Student: The target is a bacterial HTH hxlR-type domain-containing protein: MNKSPGRWRRQPTPAAFVVLSDLLGRRWALRVIWELRGGALTFRALQAACGRISPSVLQARIHELSRLGIIERIPRLGYRLSASGEQLFLNLESLCDWAAGPEVAPKLKW

The starting nanobody, numbered sequentially, is: EVQLLESGGGLVQPGGSLRLSCAASGFTISSYAMYWVRQAPGKGPEWVSTIPSSSGKTYYADSVKGRFTISRDNSKNTLYLQMNSLRAEDTAVYYCAKLGWDEDGLLFTYRGQGTLVTVSS

Structure prediction before any mutation:
């Protein structure tokens, strides 16, 4: 990121934060990414892996994630994480480790 | 159908050891973070330990660090808790647990019926 020092009043790039917030704020979005971590799944297999997600909601999530280049359709095989999606997953994995550890786990309803 | 079956509990003297097992079915244990939780008599559930799906780092409550070790055997779809240097305050019903989603996509915890560990002279 090459920002001019003489114009330091600019805010951090809100577009990246808006994209992340919009993506992560939708129900099932993280779940769809998670379930594709092991390879391509057909629509039906992905729906089953996600549990009781409706077809219309899953279709919307797939459309949204595909438009952002996070997942891609592979003819006859279904959907998989793109190279960009795999990089996103690695970053999300660090967040999942945090949620699985002592900062969050003790506070869950066990 | 997700099922978790804990075993290996029993009566042990202070300073002793036990190894708890949790046989899982209905899902692949390596694909999810797995947890041990315990509930002492008259108290609420207490998180004990986590093994993440990545298996890179395990986590422990401060009360058990250095004494308990969480592990799993993916070929047997089984989670373990090795408990060493047991103390009276470790007396509890121990549950293995998994997080999931209910019908509405809200957070839901799965746990088994538990296995009783009693540490007493």
């Amino acid at each position: 990121m090459n920002k001019s020092p003489g114009r330091w009043r600019r805010q951090p790039t809100p577009a990246a934060f808006v994209v992340l917030s919009d993506l992560l704020g939708r129900r099932w979005a993280l779940r769809v990414i998670w379930e594709l971590r092991g390879g391509a799944l057909t629509f039906r297999a992905l729906q089953a892996a996600c549990g009781r997600i409706s077809p219309s909601v899953l279709q919307a999530r797939i459309h949204e994630l595909s438009r952002l280049g996070i997942i891609e359709r592979i003819p006859r095989l279904g959907y998989r994480l793109s190279a960009s999606g795999e990089q996103l997953f690695l970053n999300l994995e660090s967040l999942c480790d945090w949620a699985a550890g002592p900062e969050v786990a003790p506070k869950l309803k066990w | 159908e997700v099922q978790l079956l804990e075993s290996g509990g029993g009566l042990v003297q202070p300073g002793g050891s036990l190894r708890l097992s949790c046989a899982a079915s209905g899902f692949t244990i390596s694909s999810y973070a797995m947890y041990w939780v315990r509930q002492a008599p008259g108290k609420g559930p207490e998180w004990v330990s986590t093994i993440p799906s990545s298996s890179g780092k395990t986590y422990y409550a401060d009360s058990v660090k250095g004494r308990f070790t969480i592990s799993r055997d993916n070929s047997k779809n089984t989670l373990y808790l090795q408990m060493n240097s047991l103390r009276a305050e470790d007396t509890a019903v121990y549950y293995c647990a998994k997080l999931g989603w209910d019908e509405d996509g809200l957070l839901f915890t799965y746990r088994g019926q538990g296995t009783l560990v009693t540490v007493s002279s």

Tutor: Every structure and outcome here comes from computational prediction rather than an assay.

Student: If p.Ser31Asp is made in the binder, does binding suffer?

Tutor: No, it is predicted to hold steady. This CDR1 position trades a backbone hydrogen bond to target Arg37 for glancing contact with Arg37 and Trp34. The starting design remains the parent.

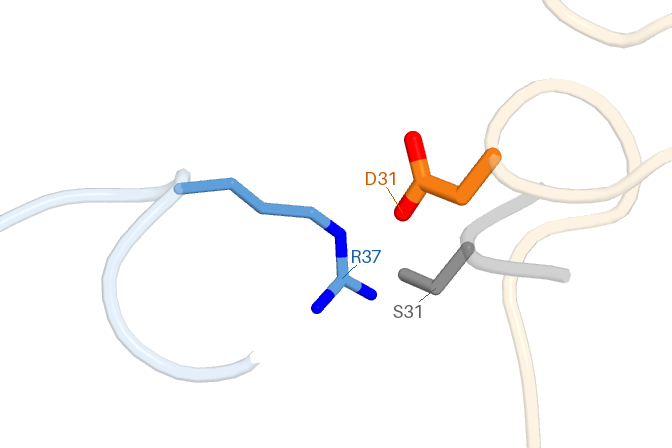
The p.Ser31Asp edit near target Arg37, with the old side chain gray, the new one orange and target residues blue. Each close-up shows one of several predicted models, with close polar atoms joined by dashes; the text follows the consensus of the predictions, so the two can differ.

Student: Does the p.Gly105Asn variant represent an improvement?

Tutor: Yes, a predicted improvement, and it becomes the parent. In CDR3, glycine only grazes target Arg27 and Trp28. Asparagine rests against Trp28 and hydrogen-bonds to target Arg31, so a small amide seems to suit this spot.

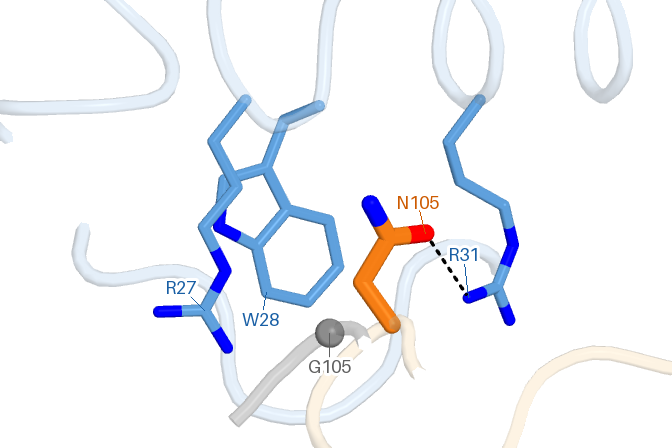
The p.Gly105Asn edit with target Arg27, Trp28 and Arg31.

Student: What happens when the binder carries p.Ala33Trp?

Tutor: Predicted binding deteriorates, so alanine stays. It lightly contacts target Ala100 from CDR1, while the tryptophan variant cannot be placed reliably on the target. There may be too little room for an indole.

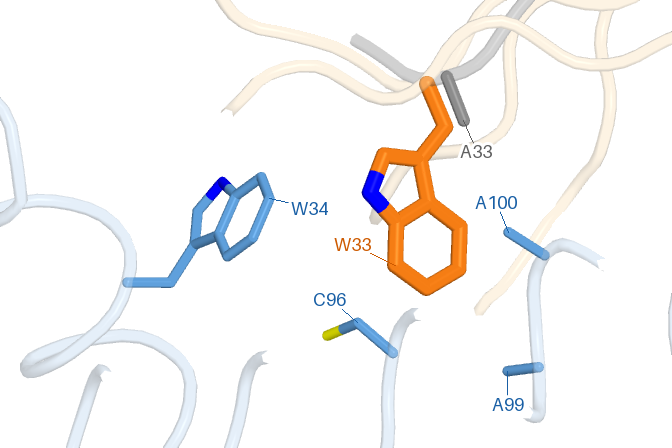
The p.Ala33Trp edit with target Trp34, Cys96, Ala99 and Ala100.

Student: Any binding benefit from p.Asp104Arg?

Tutor: No predicted benefit, no harm. Either CDR3 residue hydrogen-bonds to target Arg27 through its backbone, which may explain why charge reversal is tolerated. Binder Trp101 gains contact with target Leu30, but the parent stays.

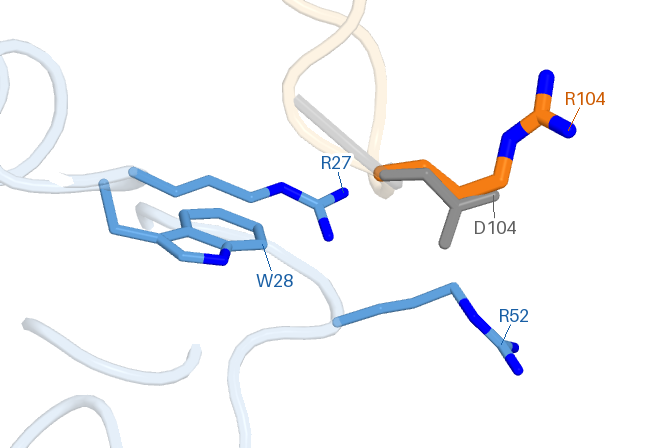
The p.Asp104Arg edit with target Arg27, Trp28 and Arg52.

Student: Are p.Ser54Thr and p.Tyr59Trp together expected to increase affinity?

Tutor: No; little change is expected, and neither CDR2 edit is kept. Threonine preserves serine's contact with target Glu93 and hydrogen bond to Asp97. Tryptophan covers target Gly101 and Pro102, as tyrosine does, and extends to Asp97 and Ala100 without evident reward.

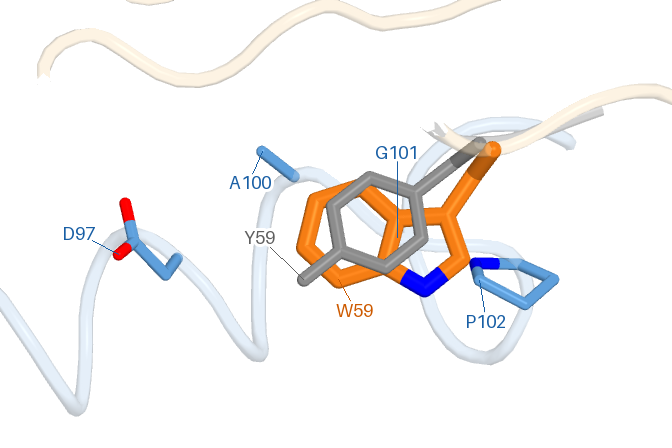
The p.Tyr59Trp edit with target Asp97, Ala100, Gly101 and Pro102.

Student: If p.Ser31Asp and p.Pro52Val are combined, does binding suffer?

Tutor: No, predicted binding actually improves, and both enter the parent. In CDR2, valine settles against target Asp97, which proline only skims. Position 31 stays in faint contact with target Trp34 and Arg37. The earlier neutral result for Asp31 points toward valine, though the edits may cooperate.

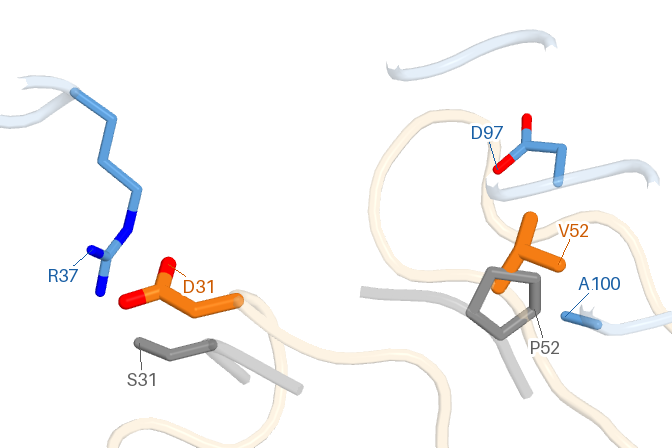
The p.Ser31Asp and p.Pro52Val edits with target Arg37, Asp97 and Ala100.

Student: Is the variant with p.Tyr59Phe and p.Phe108Arg an improvement?

Tutor: Yes, a computed improvement, and both carry forward. Either ring at 59 lies against target Ala100, Gly101 and Pro102, and neither residue at CDR3 position 108 holds a target contact. Binder Glu103 gains a salt bridge to target Arg52, so the effect may be indirect.

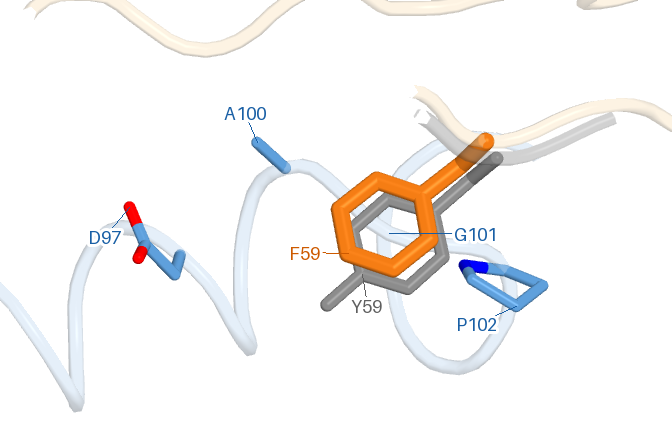
The p.Tyr59Phe edit with target Asp97, Ala100, Gly101 and Pro102.

Student: What happens to binding with p.Asn105Asp?

Tutor: It deteriorates in the prediction, so asparagine stays. Aspartate leaves target Trp28 for a salt bridge with Arg27. CDR2 gains contacts, but binder Tyr32, Tyr35 and Trp101 lose theirs with target Trp34, Ala100 and Arg31, respectively. The charge may pull the binder away from useful aromatic packing.

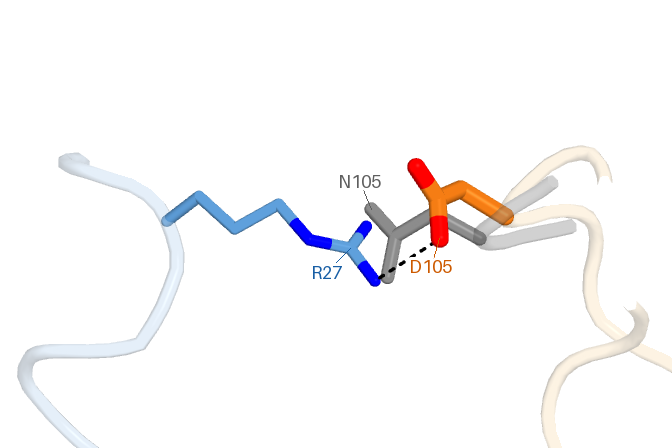
The p.Asn105Asp edit with target Arg27, the old binder superimposed on the new pose.

Student: Any benefit from p.Ala33Ser with p.Phe59Tyr?

Tutor: Neither benefit nor harm is predicted, and the parent stands. Serine brushes target Ala100 just as alanine does. Tyrosine keeps target Gly101 and Pro102 but loses Ala100. Binder Glu103 also loses its salt bridge, suggesting that this bridge is dispensable.

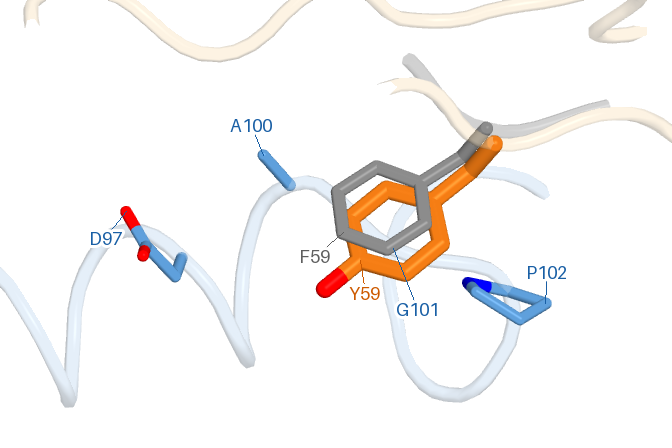
The p.Phe59Tyr edit with target Asp97, Ala100, Gly101 and Pro102.

Student: Is p.Ile29Phe expected to increase affinity?

Tutor: Yes, an increase is expected, making this the parent. Neither residue contacts the target consistently. Binder Asp31 now leans on target Trp34, while binder Tyr35 loses target Ala100. Phenylalanine may reshape CDR1 from within, but the contacts leave the cause uncertain.

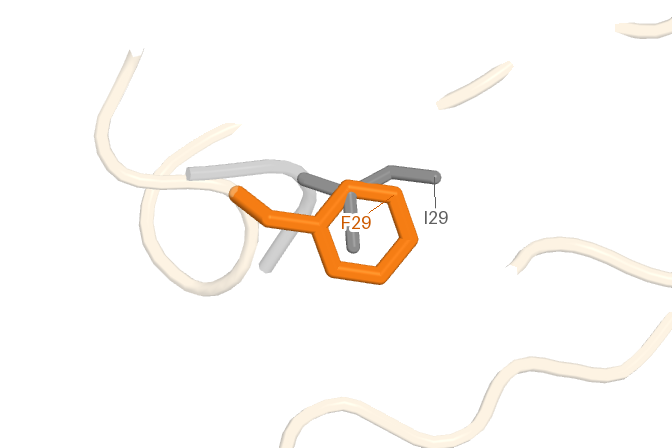
The p.Ile29Phe edit, with no target residue near enough to draw.

Student: If p.Trp101Asp is made, does binding suffer?

Tutor: Yes, predicted binding suffers severely, and the edit is dropped. This CDR3 tryptophan lies against target Arg31 and Trp34, whereas aspartate holds no contact. Binder Asp31 and Tyr32 also lose Trp34, and Asp31 loses its salt bridge to target Arg37. A small acid apparently cannot replace the broad ring, even beside an arginine.

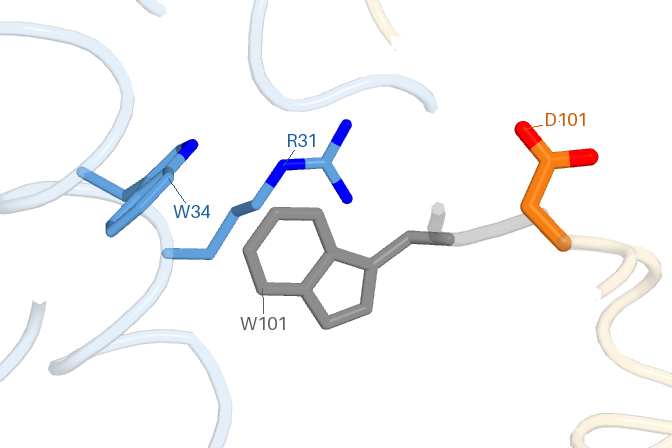
The p.Trp101Asp edit with target Arg31 and Trp34.

Student: Does the p.Thr50Glu variant improve binding?

Tutor: No, it is a large predicted regression, so threonine stays. That CDR2 residue sits against target Ala100 and hydrogen-bonds to its backbone. Glutamate merely grazes Ala100 and Gly101, and binder Phe59 loses both. A longer, charged side chain probably fits this close approach poorly.

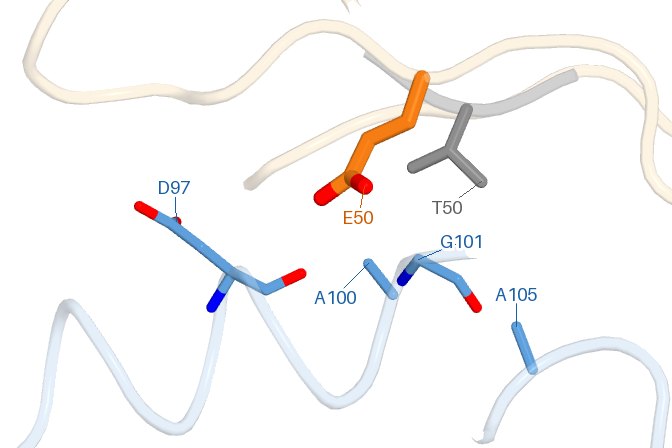
The p.Thr50Glu edit with target Asp97, Ala100, Gly101 and Ala105.

Student: What happens when the binder carries p.Asn105Gln?

Tutor: Modelled binding deteriorates sharply, and the parent is retained. Glutamine still meets target Trp28, but binder Asp31 and Tyr32 lose target Trp34, and binder Asp102 loses its backbone hydrogen bond to target Arg31. The amide is unchanged, so the extra length may displace neighbouring loops.

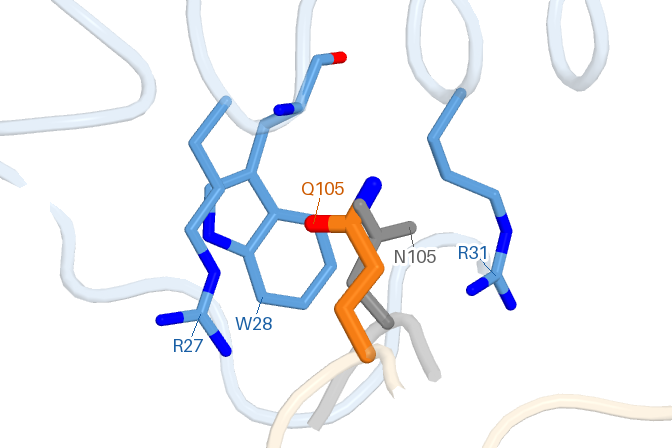
The p.Asn105Gln edit with target Arg27, Trp28 and Arg31.

Student: Any benefit from p.Tyr35Arg with p.Trp101Tyr?

Tutor: None. The pair is a major predicted liability and is discarded. In the parent, Tyr35 of CDR1 meets target Trp110, and Trp101 meets target Arg31 and Trp34. The variant has no reliable binding arrangement. Both aromatic patches may be disturbed, but neither edit can be blamed alone.

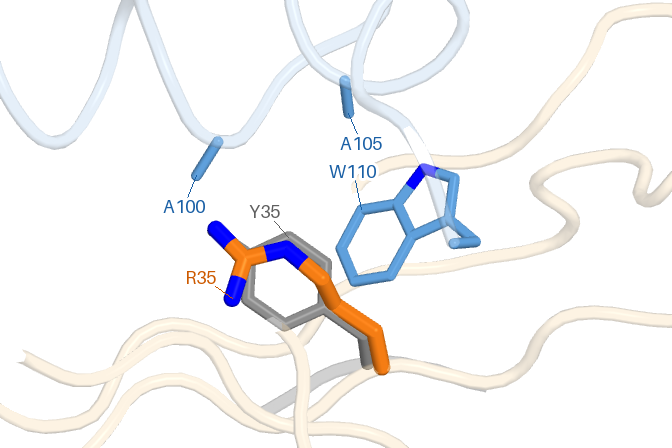
The p.Tyr35Arg edit with target Ala100, Ala105 and Trp110.

Student: Are p.Asn105Gly and p.Thr109Leu expected to increase affinity?

Tutor: No; a large decrease is expected, so neither is kept. Glycine swaps packing against target Trp28 for a hydrogen bond between backbones. In CDR3, Leu109 retains target Trp110 but lacks the hydroxyl that can bond to target Lys109's backbone. Binder Trp101 and Asp104 gain contacts, yet binder Ala97 and Leu99 lose Trp110, and Asp102 loses its bond to target Arg31. Both edits may contribute.

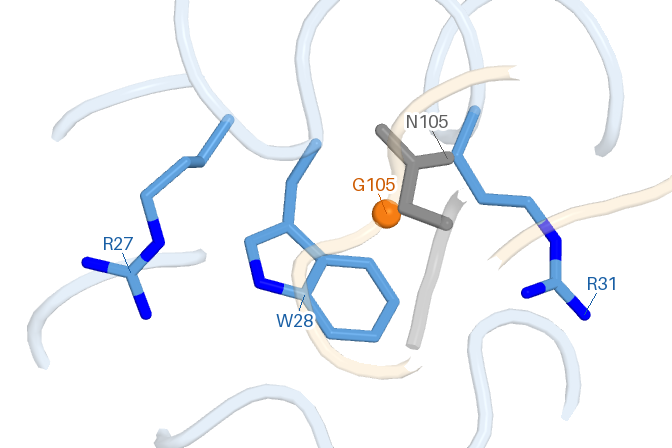
The p.Asn105Gly edit with target Arg27, Trp28 and Arg31.

Student: If p.Phe59Tyr is made alone, does binding suffer?

Tutor: No, it is predicted to hold steady, and phenylalanine stays. Tyrosine keeps target Ala100, Gly101 and Pro102, adding contact with Asp97 and a hydrogen bond to its backbone. The rings seem interchangeable, hinting that binder Arg108 accounts for the earlier paired gain.

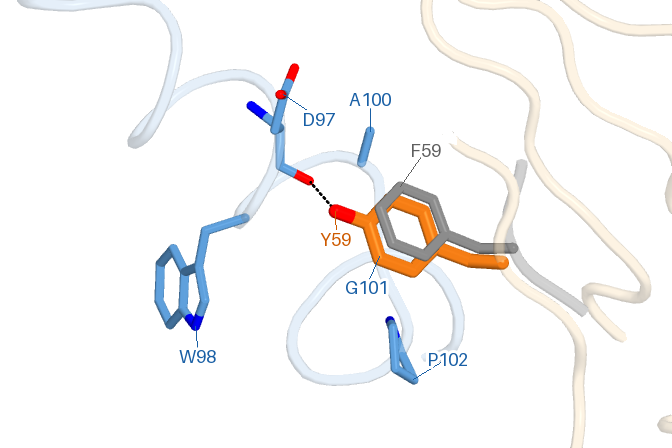
The p.Phe59Tyr edit with target Asp97, Trp98, Ala100, Gly101 and Pro102.

Student: Which design comes out best?

Tutor: The one carrying p.Ile29Phe, p.Ser31Asp, p.Pro52Val, p.Tyr59Phe, p.Gly105Asn and p.Phe108Arg. Its predicted binding is far better than the starting design's, with moderate confidence in the interface. Its sequence is: EVQLLESGGGLVQPGGSLRLSCAASGFTFSDYAMYWVRQAPGKGPEWVSTIVSSSGKTFYADSVKGRFTISRDNSKNTLYLQMNSLRAEDTAVYYCAKLGWDEDNLLRTYRGQGTLVTVSS

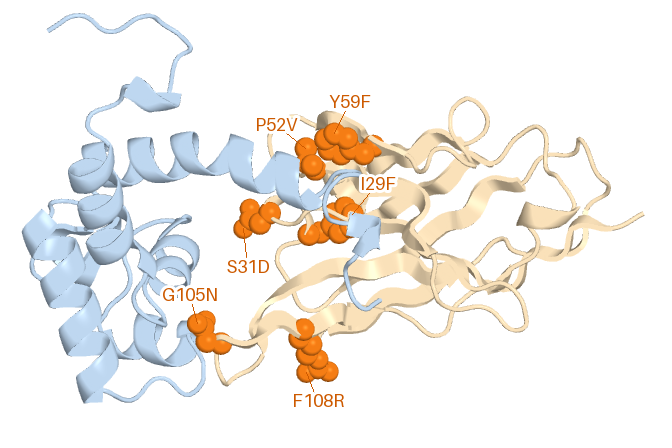
The final complex, with the target pale blue, the binder pale orange and side chains differing from the start as orange spheres.

Student: What does this target want from a binder?

Tutor: The predictions favor a broad aromatic, Trp101, against target Arg31 and Trp34; a short neutral amide, Asn105, against target Trp28; and a compact hydroxyl-bearing residue, Thr50, at target Ala100. Binder Tyr35, Val37, Pro45, Ala97, Leu99 and Thr109 surround target Trp110, while binder Trp47 and an aromatic at 59 cover target Gly101 and Pro102.

They also favor binder Phe29 and, less certainly, Val52 and Arg108, so positions without direct contact deserve attention. They disfavor tryptophan at 33, acids at 50, 101 or 105, and extra length at 105. An added salt bridge or hydrogen bond does not reliably improve predicted binding, especially when aromatic packing is lost in exchange.